Target, the plasmid stabilization protein ParE from Pseudomonadaceae (possibly a single domain of it): MLTIALTDKAQSDLEGIHEYYATICGSVVANRIVIDVLGELESLRTFSGLGRRSEFPGVRELVLGRYPYAAPYRVKGDQVQVLRVLHHSMDR

Starting binder, a 122-residue nanobody numbered sequentially along its chain: QVQLQESGGGLVQAGGSLRLSCAVSGSDDSIEVMDWYRQAPGKQRELVASLFLNLLRLYADSVKGRFTITRDNAKNTVYLQMNSLKPEDTAVYYCHALFDDDSSDDGEEDYWGQGTQVTVSS

A model of the two together, with the target as the first chain:
């Protein structure tokens, strides 16, 4: 299995997601959503080719199925580097 | 059965550092969140740091930039590195684990350590 690493920007994106849902739905719901998002990212440990190719060389994008987010990532050595976790409404 | 045991607390001068350890025994792959909480005398217990699935780290605003939560899977141990300690960090610190309840019964299962005292003198 590959190792997953979050860049500082991806970490910040996820913190923002948690804060957003904690504000509108409470921390229990926010925790569940973040756990679910991280669970989808963990599939890249086994299936690092799941994401579609992006316009940037060496960067793929995982479109999350359960929540309106996409995660650009790259594989470097035995590590999957998640670069961002971005909302689909920003589109592109 | 999951058991959590904290260690590493003690007395330290303001500006100093401590590293708390939480040894996890009886654990399995169902642990989703590992947390550190703290409770100062006369106050409610508050969340200090969380580690989601060994990937995402969240911190209370009061400790951001000073505290770091990490996990060593080989030792099955969670750490809280506390730097630049202030007298207001004085509290009993608790390790907490949240499990994915595999839907058999309702409710989430959580486990608490017994706590370790941290005292920061001015």
């Amino acid at each position: 299995m590959l190792t997953i690493a979050l860049t500082d920007k991806a970490q910040s994106d996820l913190e923002g997601i948690h804060e957003y849902y904690a504000t509108i739905c409470g921390s229990v719901v926010a925790n569940r959503i973040v756990i679910d998002v991280l669970g989808e990212l963990e599939s890249l440990r086994t299936f690092s080719g799941l994401g579609r190719r992006s316009e940037f060389p060496g960067v793929r994008e995982l479109v999350l199925g359960r929540y309106p987010y996409a995660a650009p990532y790259r594989v470097k050595g035995d590590q999957v580097q998640v670069l961002r976790v971005l909302h689909h409404s920003m589109d592109r | 059965q999951v058991q959590l045991q904290e260690s590493g607390g003690g007395l330290v001068q303001a500006g100093g550092s401590l590293r708390l350890s939480c040894a996890v025994s009886g654990s399995d792959d169902s642990i989703e969140v590992m947390d550190w909480y703290r409770q100062a005398p006369g106050k409610q217990r508050e969340l200090v740091a969380s580690l989601f699935l060994n990937l995402l780290r969240l911190y209370a605003d009061s400790v951001k930039g000073r505290f770091t939560i990490t996990r060593d899977n080989a030792k099955n141990t969670v750490y809280l590195q506390m730097n630049s300690l202030k007298p207001e960090d004085t509290a009993v610190y608790y390790c907490h684990a949240l499990f994915d309840d595999d839907s058999s019964d309702d409710g989430e299962e959580d486990y608490w350590g017994q706590g370790t005292q941290v005292t920061v003198s001015s």

The site was largely helical. It included the target's Gln11, Leu14, Glu15 and His18, a second stretch from Asn31 to Glu42, and Ile4 on a strand. In the starting design, CDR2 of the binder contacted the target through Phe52, Leu53, Leu55, Leu56 and Leu58. Glu32 and Val33 of CDR1 lay against the target's Ile35, and the binder's Glu32 and Glu108 (CDR3) formed salt bridges with the target's Arg32.

All structures and binding outcomes here were predicted by computer, and none was measured. Each candidate was made from, and compared with, the best design up to that point, called the parent sequence.

## Candidate 1: Phe52 to Met

In the Phe52 to Met variant, predicted binding was weaker than in the parent sequence. The CDR2 phenylalanine had rested against the target's Asn31, Val34, Ile35 and Leu38. Methionine kept Asn31 and Val34 but lost Ile35 and Leu38, and the binder's Glu32 also lost its contact with Ile35. A slender, flexible chain probably covered this mostly hydrophobic surface less well than a flat ring.

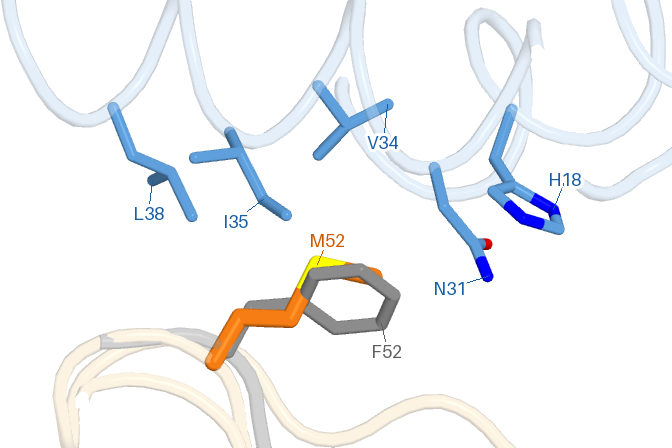
Phe52 to Met, with the old side chain in gray, the new one in orange and the target's His18, Asn31, Val34, Ile35 and Leu38 in blue. The close-ups each come from a single predicted structure, whose polar contacts are dashed; some don't hold up in repeat predictions, and the text doesn't count them.

## Candidate 2: Phe52 to Trp

Changing Phe52 to Trp resulted in poorer predicted binding. Whereas phenylalanine had settled against the target's Asn31, Val34, Ile35 and Leu38, tryptophan could not be placed reliably. Its larger ring system may not have fitted the space, although the uncertain geometry left this open.

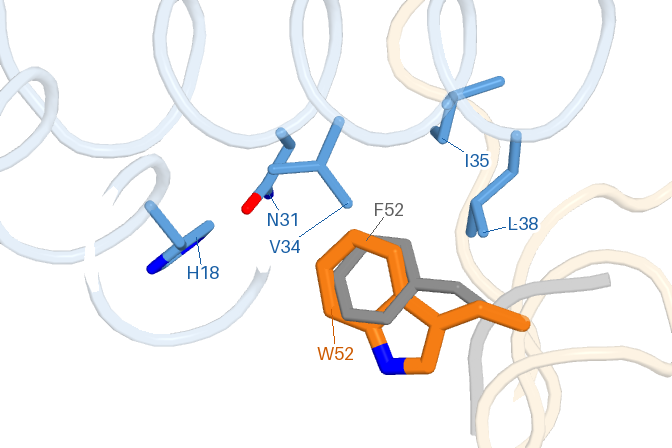
Phe52 to Trp, shown with the target's His18, Asn31, Val34, Ile35 and Leu38.

## Candidate 3: Asp110 to Gly

Taken on its own, Asp110 to Gly appeared to favor binding in the prediction. Neither residue at this CDR3 position made a persistent contact with the target, so contacts did not explain the gain. Removing a charge from a very acidic loop, or freeing its backbone, might have helped indirectly. The mutation was carried forward.

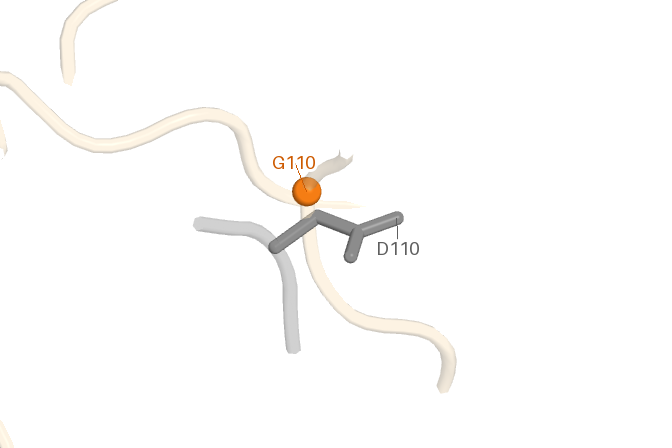
Asp110 to Gly, with no target residue close enough to be drawn.

## Candidate 4: Leu55 to Met

With Leu55 changed to Met, computed affinity roughly matched that of the parent sequence. In CDR2, leucine had touched the target's Ile4, Leu38 and Glu42, and methionine kept Ile4 and Leu38. Retaining the hydrophobic partners seemed to be enough. Leu55 stayed.

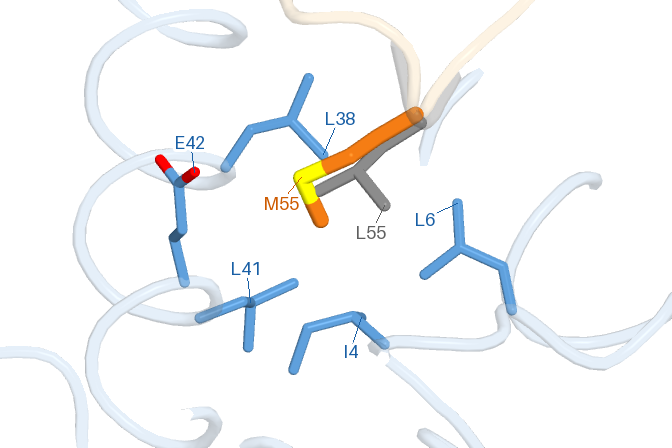
Leu55 to Met, shown with the target's Ile4, Leu6, Leu38, Leu41 and Glu42.

## Candidate 5: Val33 to Ile

The Val33 to Ile mutation was predicted to leave the binder better able to bind the target. Valine at this CDR1 position had reached only the target's Ile35. Isoleucine, larger by one carbon, kept that contact and extended to Asn31, and the added reach plausibly accounted for the gain. Ile33 entered the parent sequence.

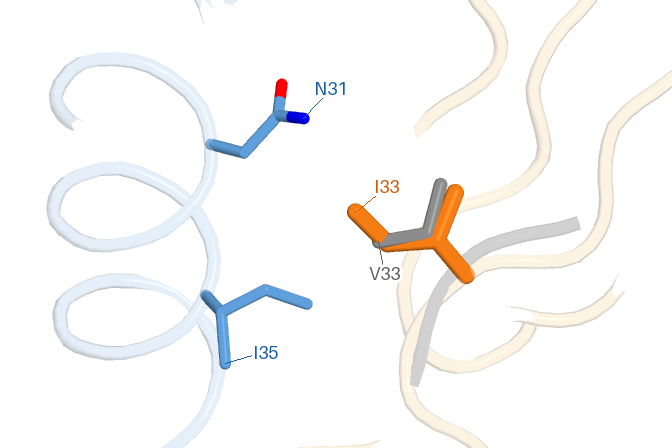
Val33 to Ile, shown with the target's Asn31 and Ile35.

## Candidate 6: Leu58 to Met

In the Leu58 to Met variant, modelled binding was about as strong as in the parent sequence. Both side chains extended from CDR2 to the target's Glu15 and His18. Although polar, these residues offer aliphatic carbons and a ring face, which either side chain could apparently cover. Leu58 was retained.

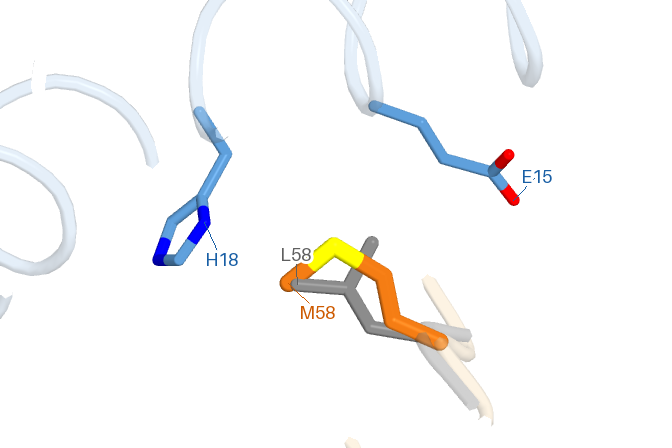
Leu58 to Met, shown with the target's Glu15 and His18.

## Candidate 7: Arg57 to His

Changing Arg57 to His left predicted binding essentially unaffected. This CDR2 residue formed a backbone hydrogen bond to the target's Gln11 both before and after the mutation. A bond made by the main chain can survive a change of side chain, which probably explained the tolerance. Arg57 was kept.

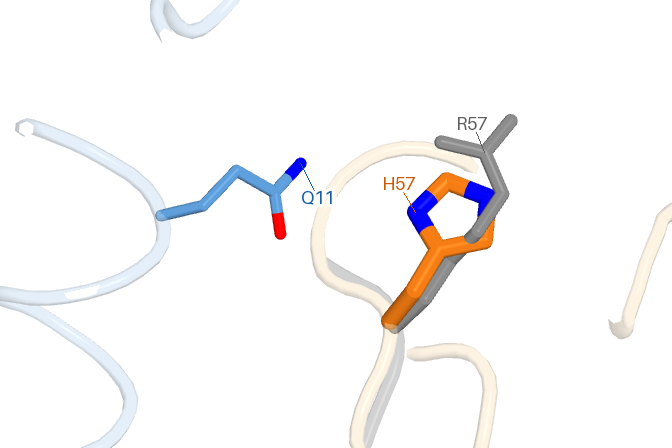
Arg57 to His, shown with the target's Gln11.

## Candidate 8: Glu109 to Ala

By itself, Glu109 to Ala appeared neutral for computed binding. Neither residue at this CDR3 position engaged the target consistently, and the mutation was not adopted. Given the earlier result at neighboring position 110, removing negative charge from this loop was evidently not a general route to improvement.

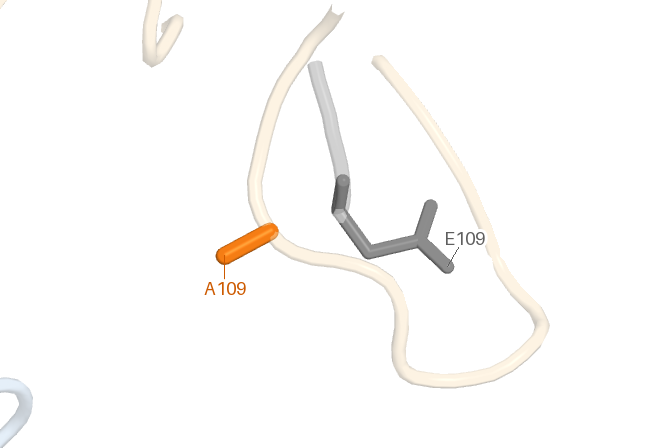
Glu109 to Ala, with no target residue near enough to appear.

## Candidate 9: Glu32 to Leu

With the binder's Glu32 changed to Leu, predicted affinity decreased relative to the parent sequence. The CDR1 glutamate had formed a salt bridge with the target's Arg32 while lying against Ile35. Leucine preserved the Ile35 contact but could not pair with arginine. The binder's Phe52 also lost a contact with the target's His18 that was present in the parent sequence. The missing charge pair was the likeliest cause, and Glu32 stayed.

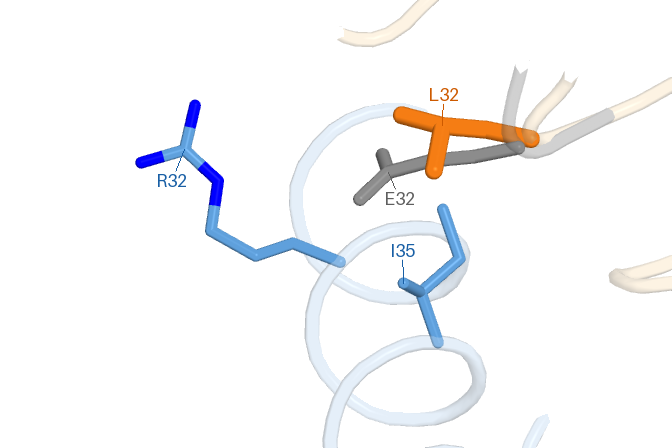
The binder's Glu32 to Leu, shown with the target's Arg32 and Ile35.

## Candidate 10: Leu53 to Gly

The Leu53 to Gly mutation was expected to leave the binder far less able to bind the target. This CDR2 leucine had covered the target's Ile35 and Leu38, whereas glycine held no lasting contact. The binder's Leu55 also lost touch with the target's Glu42. Removing the side chain probably left a gap over the hydrophobic middle of the site and may have loosened the loop. Leu53 was retained.

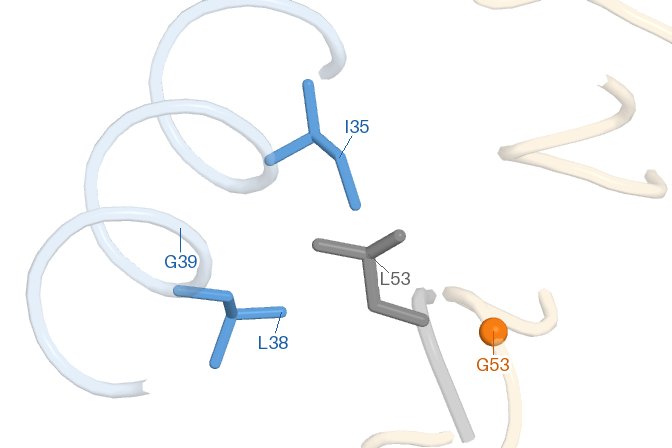
Leu53 to Gly, shown with the target's Ile35, Leu38 and Gly39.

## Candidate 11: Phe52 to Met

In the Phe52 to Met variant, now carrying Ile33 and Gly110, predicted binding was weaker than in the parent sequence. Here phenylalanine had touched the target's His18, Asn31, Val34 and Ile35, while methionine reached only Val34 and Ile35. The contacts lost differed from those in the first candidate, but methionine again covered less of the site than the ring. Phe52 stayed.

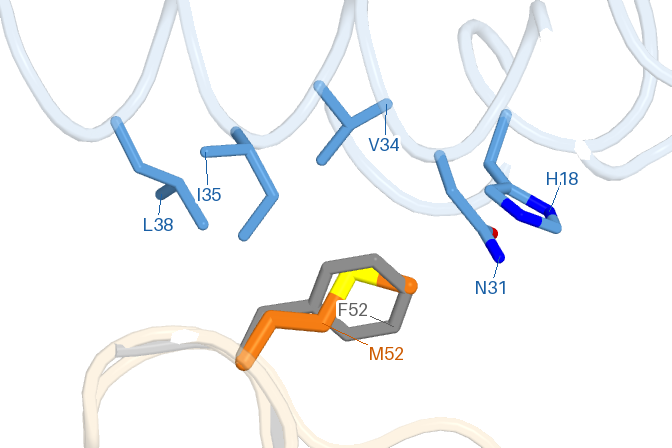
Phe52 to Met, shown with the target's His18, Asn31, Val34, Ile35 and Leu38.

## Candidate 12: Ser30 to Arg and Ser104 to Ala

Changing Ser30 to Arg and Ser104 to Ala together improved predicted binding. In CDR1, Ser30 had made no stable contact, whereas arginine formed a salt bridge with the target's Glu42. In CDR3, Ser104 had only grazed the target's Val28, and alanine made no regular contact. The new charge pair was a plausible contributor, but neither mutation was tested alone, so the gain could not be assigned. Both were carried forward.

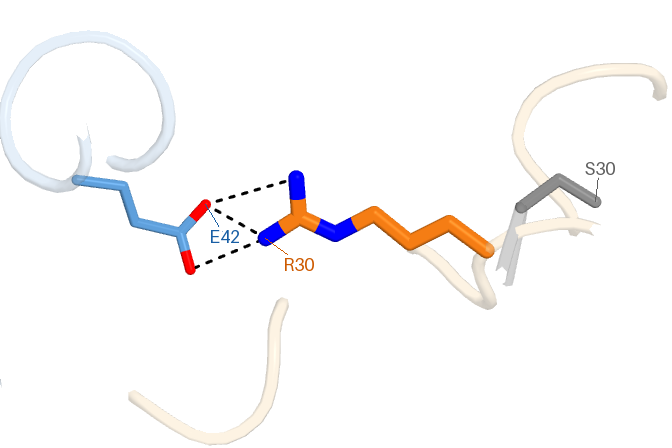
Ser30 to Arg, shown with the target's Glu42.

## Candidate 13: Asp29 to Asn

Taken alone, Asp29 to Asn appeared to make little difference to modelled binding. The mutation removed a negative charge from CDR1 while preserving the side chain's shape, and neither residue had a steady partner on the target. Asp29 was kept.

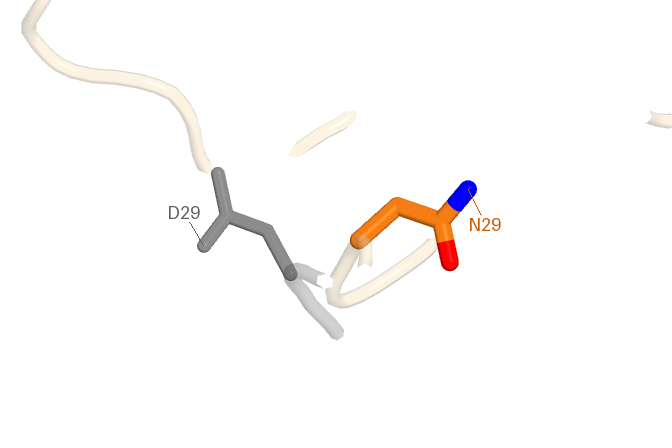
Asp29 to Asn, with no target residue close enough to be shown.

## Candidate 14: Leu58 to Val

With Leu58 changed to Val, computed affinity fell below that of the parent sequence. Leucine had lain against the target's Glu15 and His18, but valine lost His18 and only brushed Glu15. Since methionine had been tolerated, this position seemed to need a side chain long enough to reach the helix. Leu58 stayed.

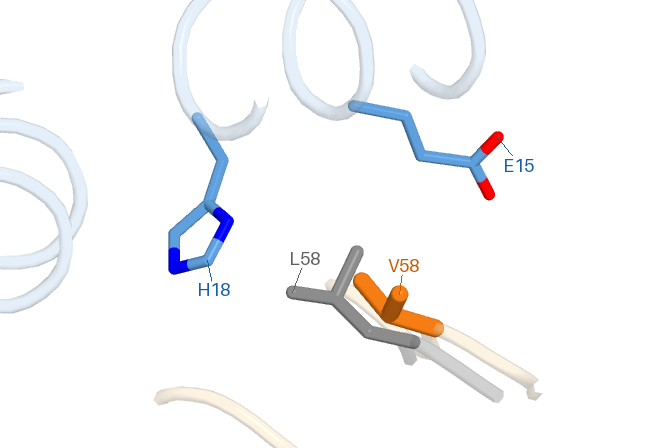
Leu58 to Val, shown with the target's Glu15 and His18.

## Candidate 15: Phe52 to Leu

The Phe52 to Leu mutation was predicted to leave the binder less able to bind the target. In this parent sequence, the ring spanned the target's His18, Asn31, Val34, Ile35 and Leu38, while leucine retained only Val34 and Ile35. Together with the methionine and tryptophan results, this suggested that the size and shape of phenylalanine mattered beyond hydrophobicity alone. Phe52 was retained.

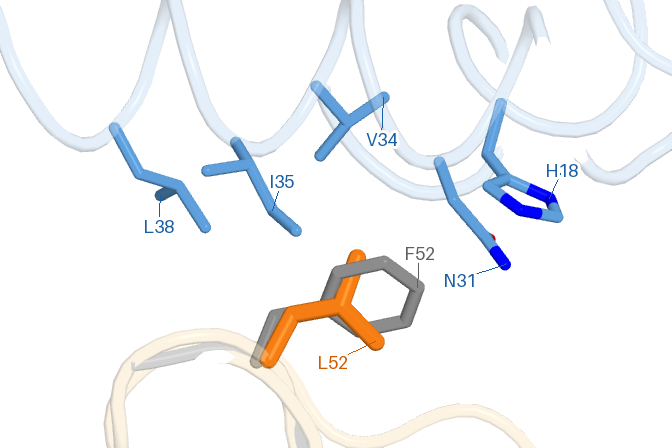
Phe52 to Leu, shown with the target's His18, Asn31, Val34, Ile35 and Leu38.

## Candidate 16: Ile33 to Arg

In the Ile33 to Arg variant, predicted binding was about as strong as in the parent sequence. Isoleucine had contacted the target's Asn31 and Ile35, whereas arginine only skimmed Asn31. Elsewhere, the binder's Leu56 gained a contact with the target's Val34, which may have offset the loss. Close hydrophobic contact at position 33 thus did not appear essential. Ile33 was kept.

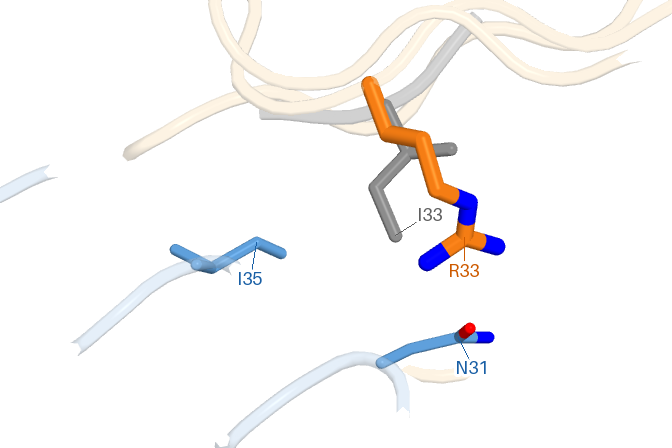
Ile33 to Arg, shown with the target's Asn31 and Ile35.

## Candidate 17: Met34 to Asp

Changing Met34 to Asp improved predicted binding. Neither residue at this CDR1 position was in sustained contact with the target, so the contacts offered no explanation. An indirect effect on the loop's conformation was possible but not shown. The mutation was carried forward.

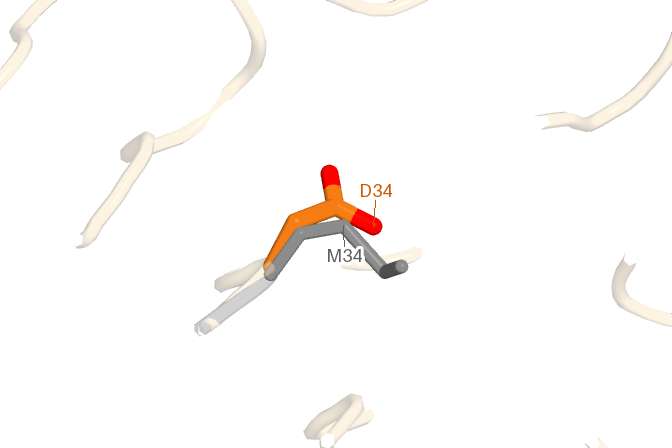
Met34 to Asp, with no target residue close enough to be drawn.

## The final design

Candidate 17 was the best design overall: QVQLQESGGGLVQAGGSLRLSCAVSGSDDRIEIDDWYRQAPGKQRELVASLFLNLLRLYADSVKGRFTITRDNAKNTVYLQMNSLKPEDTAVYYCHALFDDDSADDGEEGYWGQGTQVTVSS

It differed from the start by Ser30 to Arg, Val33 to Ile, Met34 to Asp, Ser104 to Ala and Asp110 to Gly. Its predicted binding was far better than that of the starting design, and its interface was modelled with confidence. CDR1 and the unchanged CDR2 supplied the contacts, and the initial salt bridge from the binder's Glu108 was no longer among them.

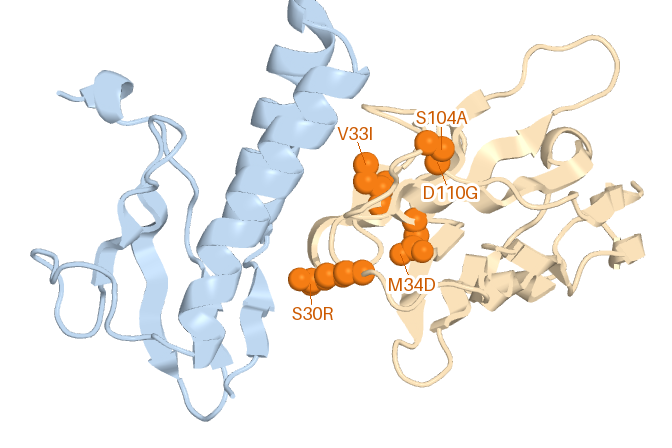
The final complex, with the target in pale blue, the binder in pale orange and the side chains that differ from the start as orange spheres.

## What the target wants from a binder

The predictions favored close hydrophobic coverage of the target's helical face around Val34, Ile35 and Leu38. On the binder, this meant leucine at position 53 and phenylalanine at 52. Leucine or methionine served at 55, against the target's Ile4 and Leu38, and at 58, against its Glu15 and His18. The binder's Leu56 lay against the target's Gln11 and Leu14 but was never varied, and position 57 contributed through its backbone. At position 33, isoleucine was preferred to valine, and arginine later did about as well as isoleucine.

Beside this patch, the predictions favored complementary charge: glutamate at binder position 32 for the target's Arg32 and, less certainly, arginine at 30 for its Glu42. They also favored Asp34 and Gly110 in the binder, for reasons the contacts did not reveal. They disfavored replacing Phe52 with methionine, leucine or tryptophan, shortening Leu58 to valine, trading Glu32 for leucine and, above all, removing the side chain of Leu53.